Q: What is the target, and where is its site?

A: It is a winged helix-turn-helix transcriptional regulator from Bacteroides, possibly just one domain of it. The site is a mostly helical surface with adjoining loops, mixing hydrophobic side chains, lysines and exposed backbone.

Q: The target sequence is: MFTVIFKRGISIKNDTVNDTVNSKEQEVLNIIKQYPGLNSSKIAGLIGKSVPTAKRYLNSLVKLGLIEFRGAQKTGGYYLV

The starting binder, a nanobody, is: QVKLEESGGGLVQAGGSLRLSCAASGRTSGIFFMGWFRQTPGKERELVAAIIWDGDRPHYADSVKGRFTISRDNAKSTVYLQMNSLKPEDTAVYYCAAFDPTYEEYYWGPGTQVTVSS

Structure prediction before any mutation:
Amino acid sequence: MFTVIFKRGISIKNDTVNDTVNSKEQEVLNIIKQYPGLNSSKIAGLIGKSVPTAKRYLNSLVKLGLIEFRGAQKTGGYYLV
Amino acid sequence: QVKLEESGGGLVQAGGSLRLSCAASGRTSGIFFMGWFRQTPGKERELVAAIIWDGDRPHYADSVKGRFTISRDNAKSTVYLQMNSLKPEDTAVYYCAAFDPTYEEYYWGPGTQVTVSS
Repeated sequence: MFTVIFKRGISIKNDTVNDTVNSKEQEVLNIIKQYPGLNSSKIAGLIGKSVPTAKRYLNSLVKLGLIEFRGAQKTGGYYLV
Repeated sequence: QVKLEESGGGLVQAGGSLRLSCAASGRTSGIFFMGWFRQTPGKERELVAAIIWDGDRPHYADSVKGRFTISRDNAKSTVYLQMNSLKPEDTAVYYCAAFDPTYEEYYWGPGTQVTVSS
């Protein structure tokens, strides 16, 4: 059987990340993909935003189940799920 | 604490090349990355390229991969952006940036205009 995944309007709980994130969240996701384990401060620096702004993007991605924080707050960082 | 100055911008025809330089002066210990962001009127600054200090690892925006190369001169704390195969959509003010995560501080240069005409 050929699995057809329709872009937009279907969520089969597999891989719909491009349909559910904005461009800024996608930038953060790409950074975490390339550099697993960065904390919020380093991610904020790479996107040129304040730490609170970066945390809003990170929290959105965590809520979507796309990333998770691992480790202690000061020594840990973000990873793809 | 870190002062950044860009140079090398200007006007160039599509398909052409430019090389940007960013000289860092002052304290450079603790810097996580140096690199470039760019901004067009009415849009937010976007990352173009960065060199992560630990291991000199380059990172590029998808729109410039294969065309731009970032490098660093360790002896002089200077970062270079070689921009090849320039397109009109590369037209922007390019800002050198450095980031120290210890203080959560961004250091920005004053910016240099890059204009690519068709």

How should I read the comparisons?

A: All structures and interface effects here are computed predictions, not measurements. Each round is compared with the running best, initially the starting design. Numbering is sequential along each chain, not an antibody scheme, and substitutions are always in the binder.

Q: Would Y106->R make a stronger or a weaker candidate?

A: Weaker, the prediction suggests. Y106, in CDR3, hydrogen-bonds to the backbone of target G45, while the arginine variant has no reliable pose. A flexible positive side chain may sit poorly near target K49.

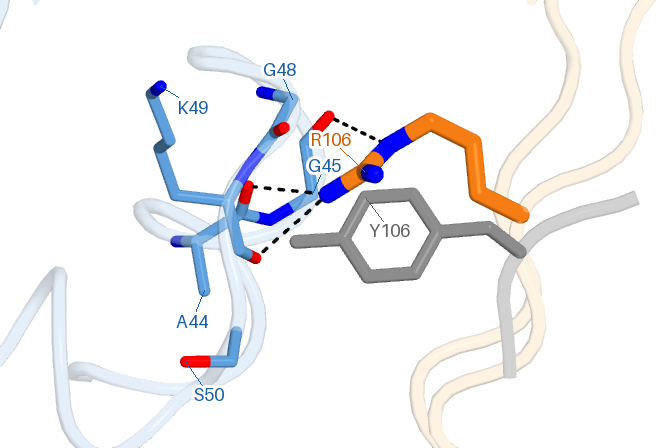
Y106->R near target G45, G48 and K49, with the old side chain gray, the new one orange and target residues blue. These views use one predicted model apiece and draw its polar contacts as dashes; the text counts only contacts that most of the models share.

Q: What is the likely effect of F32->V with Y106->F?

A: Likely a loss in binding, and the pose becomes uncertain. F32, in CDR1, rests against target L38, K42 and L46. Valine has less reach, and phenylalanine at 106 lacks the hydroxyl for bonding to target G45. Either could be responsible.

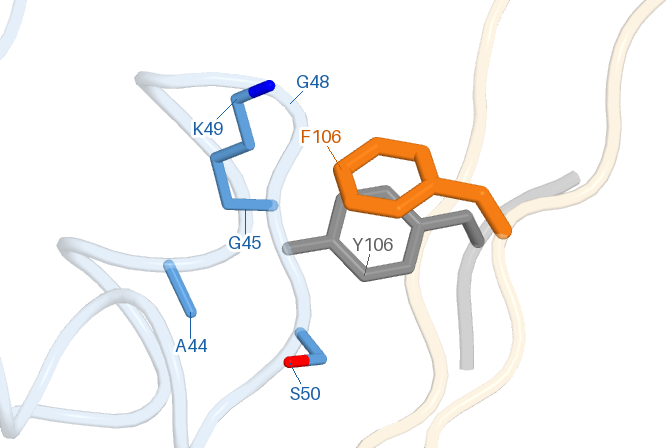
Y106->F near target G45, G48 and K49.

Q: Does H59->R weaken the interaction?

A: Yes, it is predicted to. H59, in CDR2, lies against target I31, and with arginine the binder cannot be placed reliably. A charged tip is probably a poor partner for that hydrophobic side chain.

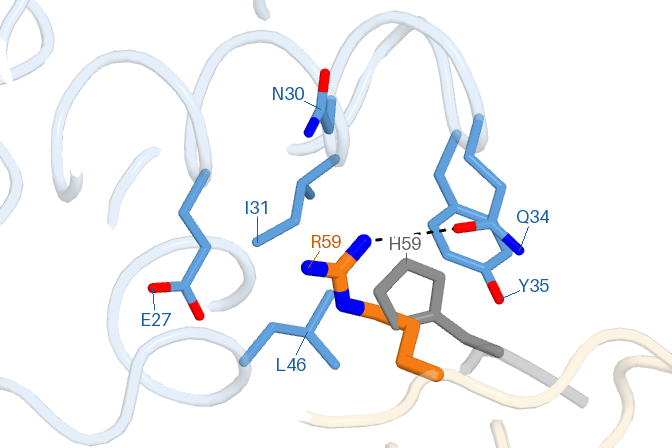
H59->R near target I31, Q34 and Y35.

Q: Is F32->Y expected to keep, gain or lose binding?

A: Likely to lose it, with no dependable pose. Tyrosine adds only a hydroxyl, so the patch formed by target L38, K42 and L46 may lack room or a partner for that polar group.

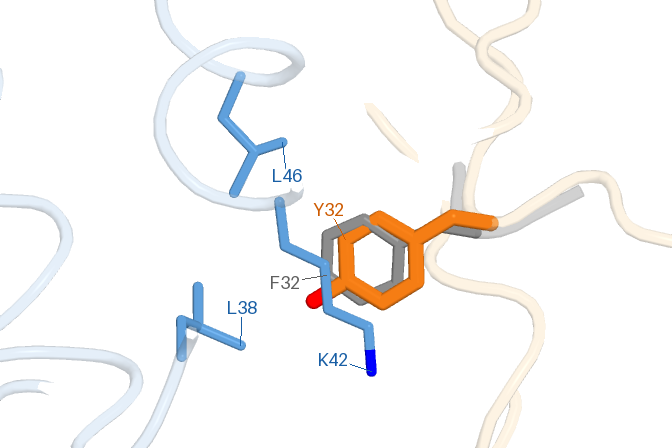
F32->Y near target L38, K42 and L46.

Q: How do I52->V and Y106->D together affect the bound state?

A: It is predicted to be strongly destabilised, and its geometry is unclear. I52, in CDR2, touches target Y35, and valine is shorter. Aspartate at 106 has no ring and cannot donate a hydrogen bond to target G45. Their shares of the loss are unknown.

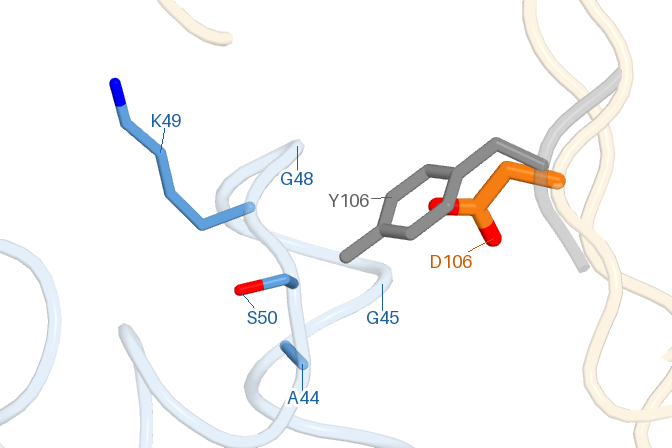
Y106->D, laid onto the earlier design's pose, near target G45 and K49.

Q: What happens to binding with F32->S?

A: It likely falls sharply, and no convincing pose emerges. Small, polar serine presumably cannot replace the ring's hydrophobic contact with target L38, L46 and the K42 side chain.

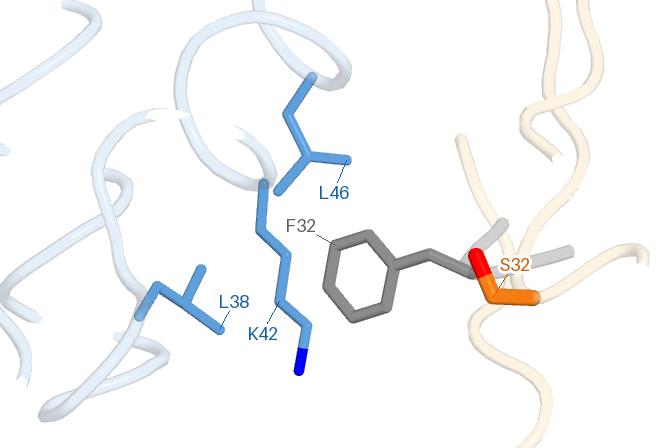
F32->S, laid onto the earlier design's pose, near target L38, K42 and L46.

Q: Would P58->W with H59->T be stronger or weaker?

A: Weaker, by prediction, with an unresolved pose. The backbone of P58, in CDR2, hydrogen-bonds to target Y35. Bulky tryptophan could disturb that stretch, or threonine at 59 could be too short to cover target I31.

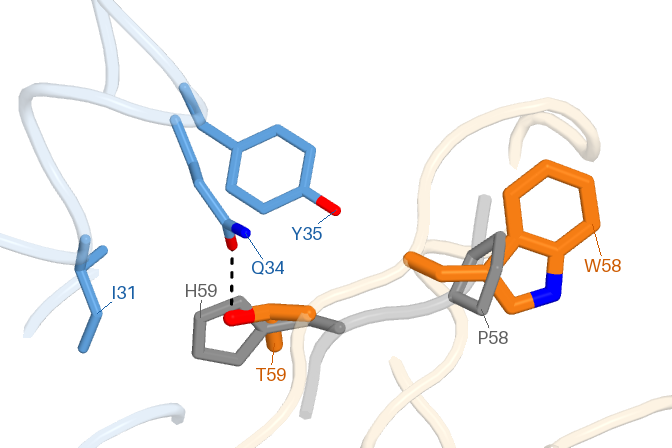
P58->W and H59->T near target I31, Q34 and Y35.

Q: What should I expect from F33->Y with P101->T?

A: Likely a loss in binding. F33, in CDR1, covers target G45 and L46, while P101, in CDR3, meets target S41 and K42. The variant's placement is uncertain, but both substitutions add polarity, and losing proline may loosen the loop.

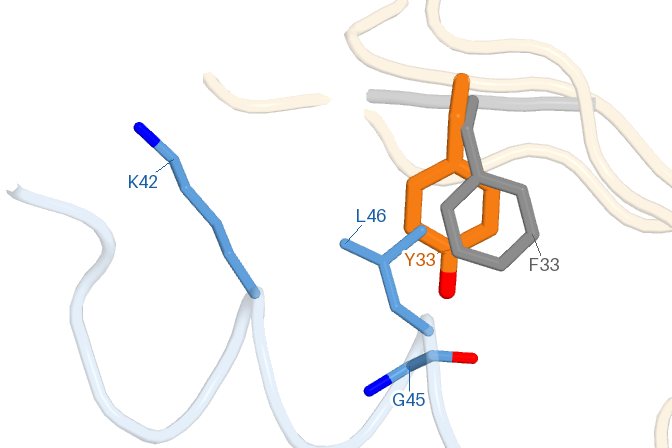
F33->Y near target K42, G45 and L46.

Q: Do P101->E and E104->H together weaken the interaction?

A: No, it is predicted to be essentially unaffected. E101 forms a salt bridge with target K42, though proline's contact with target S41 goes. Further along CDR3, H104 gives up glutamate's hydrogen bond to target S41, keeps touching target V51 and reaches target A44. Binder H59 and D62 gain hydrogen bonds to target Y35 and N30, respectively. Gains and losses seem to cancel, and the starting design remains the running best.

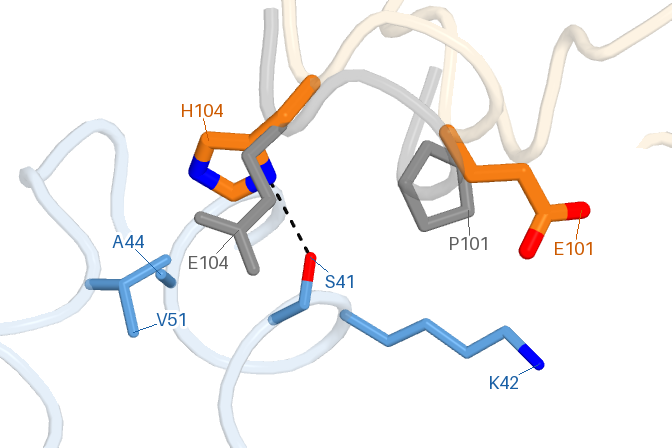
P101->E and E104->H near target S41, K42, A44 and V51.

Q: Should F99->S keep, gain or lose binding?

A: It is likely to lose a great deal, leaving no trustworthy pose. F99, in CDR3, lies over target G45. Glycine leaves the helix surface open to a flat ring, and serine is probably too small to cover it.

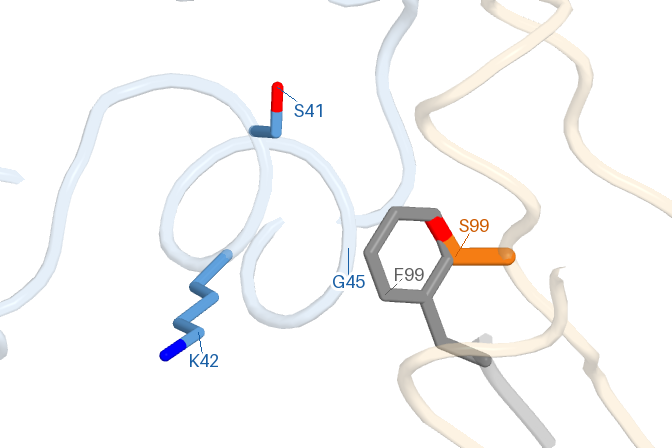
F99->S near target S41, K42 and G45.

Q: What is the impact of H59->D with E104->G on the bound state?

A: It is greatly destabilised in the prediction, with no settled pose. Aspartate brings a charge to where histidine met target I31, and glycine removes the side chain that reached target S41 and V51. Both could contribute.

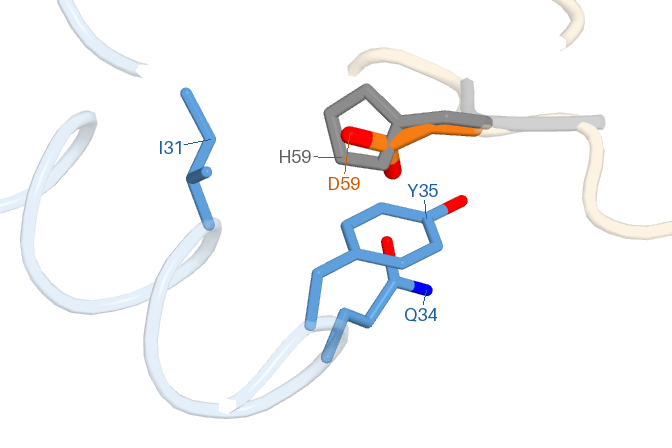
H59->D, laid onto the earlier design's pose, near target I31, Q34 and Y35.

Q: How does binding respond to F32->L with Y106->F?

A: It likely drops steeply, and the pose is again doubtful. Leucine is hydrophobic but may not match the ring's fit against target L38, K42 and L46. Position 106 also loses its hydrogen-bond donor, so leucine cannot be judged alone.

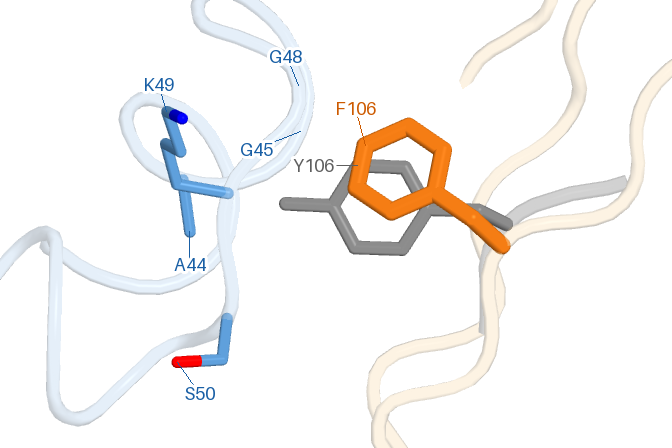
Y106->F beside target A44, G45 and G48.

Q: Would Y106->H be a stronger or a weaker candidate?

A: Much stronger, the prediction suggests. Histidine keeps the hydrogen bond to the target G45 backbone and also nestles against target G45 and G48. Binder H59 gains contact with target Q34, and binder D62 bonds to target N30, although binder E104 loses its bond to target S41. A compact ring with a donor seems to suit this glycine-lined spot: tyrosine is longer, phenylalanine has no donor, and arginine and aspartate have no ring. This becomes the running best.

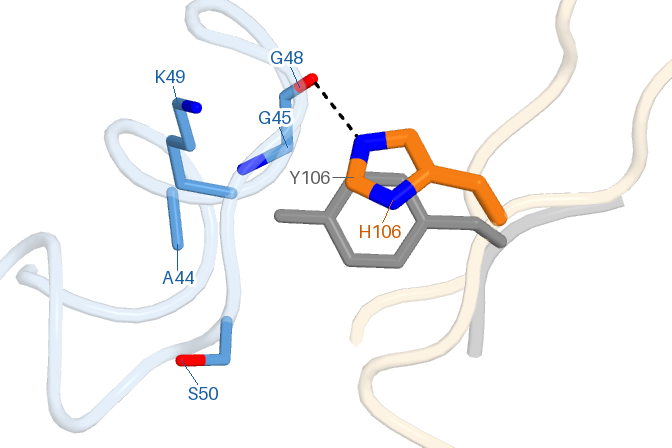
Y106->H near target G45, G48 and K49.

Q: What is the likely effect of adding P58->I and H59->F?

A: Likely a gain in binding. In the running best, H59 touches target I31, Q34 and Y35 and hydrogen-bonds to Q34. Phenylalanine loses that bond but keeps the contacts and reaches target L46, plausibly suiting this hydrophobic patch better. I58 only grazes target Q34, without proline's backbone bonds to target Q34 and Y35.

In the binder's framework, R45 and Y60 gain backbone hydrogen bonds to target K24 and Q34, respectively, and L47 meets target L46. The binder's D62 bond to target N30 goes, as do its P101 contact with target K42 and its E104 contact with target S41. Neither substitution can be credited alone, and both join H106 in the running best.

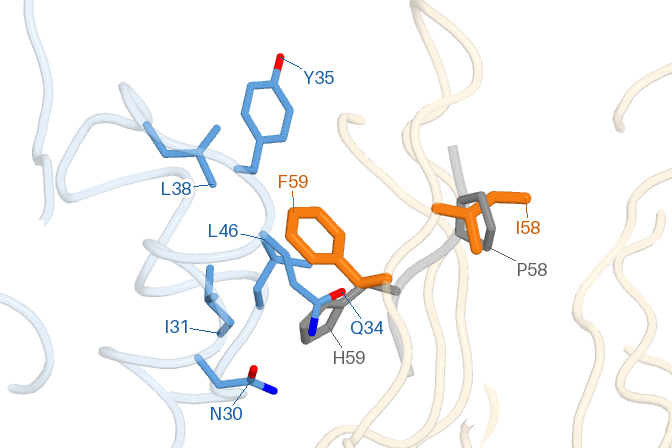
P58->I and H59->F near target I31, Q34, Y35 and L46.

Q: Does A50->T weaken the interaction?

A: Yes, severely, according to the prediction. A50, in CDR2, only brushes target L46. Threonine makes fuller contact, but binder L47 loses its own contact with that leucine. The branched, partly polar side chain may crowd a spot that already fits well.

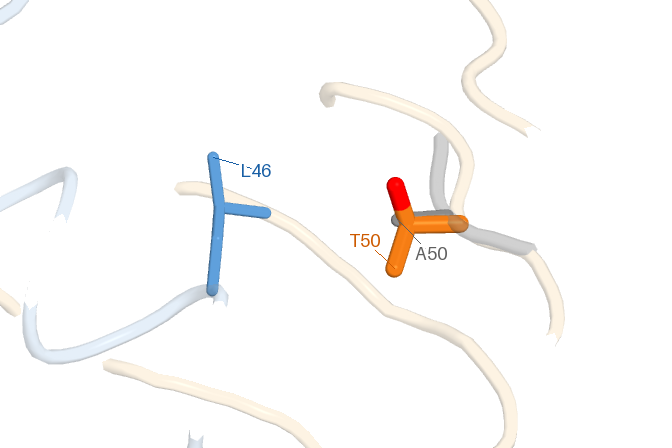
A50->T beside target L46.

Q: Is F32->M with F33->Y expected to keep, gain or lose binding?

A: Likely to lose much of it, with no clear pose. Both original rings touch target L46. Methionine replaces one with a flexible chain, and tyrosine adds a hydroxyl to the other, so either could disrupt this hydrophobic cluster.

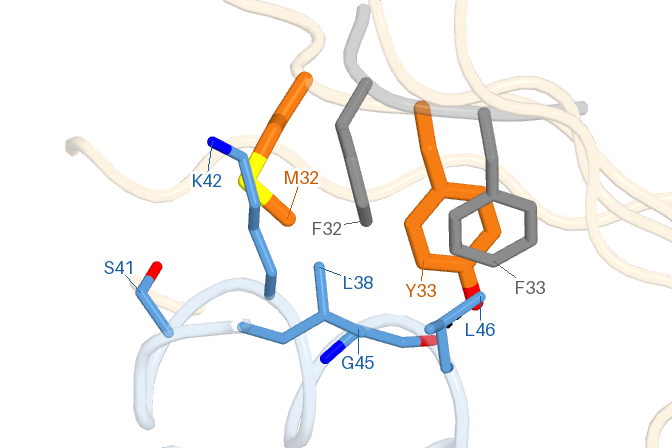
F32->M and F33->Y near target L38, K42, G45 and L46.

Q: How would you characterise the impact of M34->I with G55->N?

A: The bound state is predicted to be stabilised. Position 34, in CDR1, makes no consistent target contact with either side chain. In CDR2, N55 just brushes target Y35, where glycine had no lasting contact. These contacts do not explain the gain. Both substitutions are carried forward.

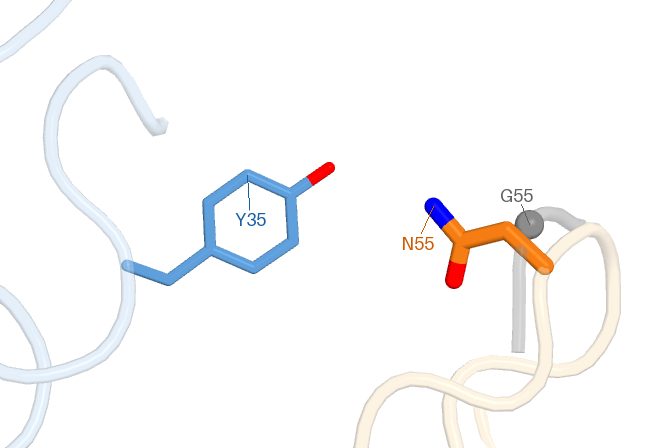
G55->N near target Y35.

Q: Which design is best overall?

A: The one combining M34->I, G55->N, P58->I, H59->F and Y106->H. It has a confidently modelled interface and is predicted to bind far better than the start.

Its sequence is: QVKLEESGGGLVQAGGSLRLSCAASGRTSGIFFIGWFRQTPGKERELVAAIIWDNDRIFYADSVKGRFTISRDNAKSTVYLQMNSLKPEDTAVYYCAAFDPTYEEHYWGPGTQVTVSS

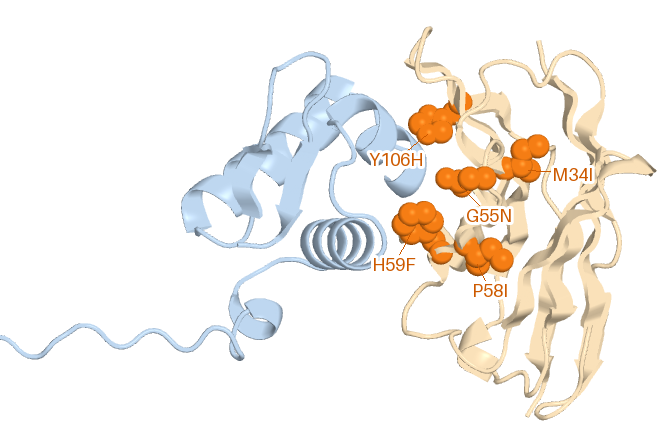
The final complex, with the target pale blue, the binder pale orange and side chains that differ from the start as orange spheres.

Q: What does this target want from a binder?

A: The predictions favor hydrophobic cover around target L46 and G45, with phenylalanines at binder positions 32, 33, 59 and 99, supported by L47, F37 and a small alanine at 50. At 106 they favor histidine, a compact ring that bonds to the target G45 backbone. Around the edges, binder I52 and R57 meet target Y35, binder E44 forms a salt bridge with target K49, and binder R45 and Y60 make backbone hydrogen bonds. Positions 101 and 104 appear more adaptable, at least as a pair.

The predictions disfavor shrinking the rings at 32 and 99, adding a hydroxyl at 32 and possibly 33, putting charged side chains such as arginine at 59 or 106, and enlarging 50 to threonine.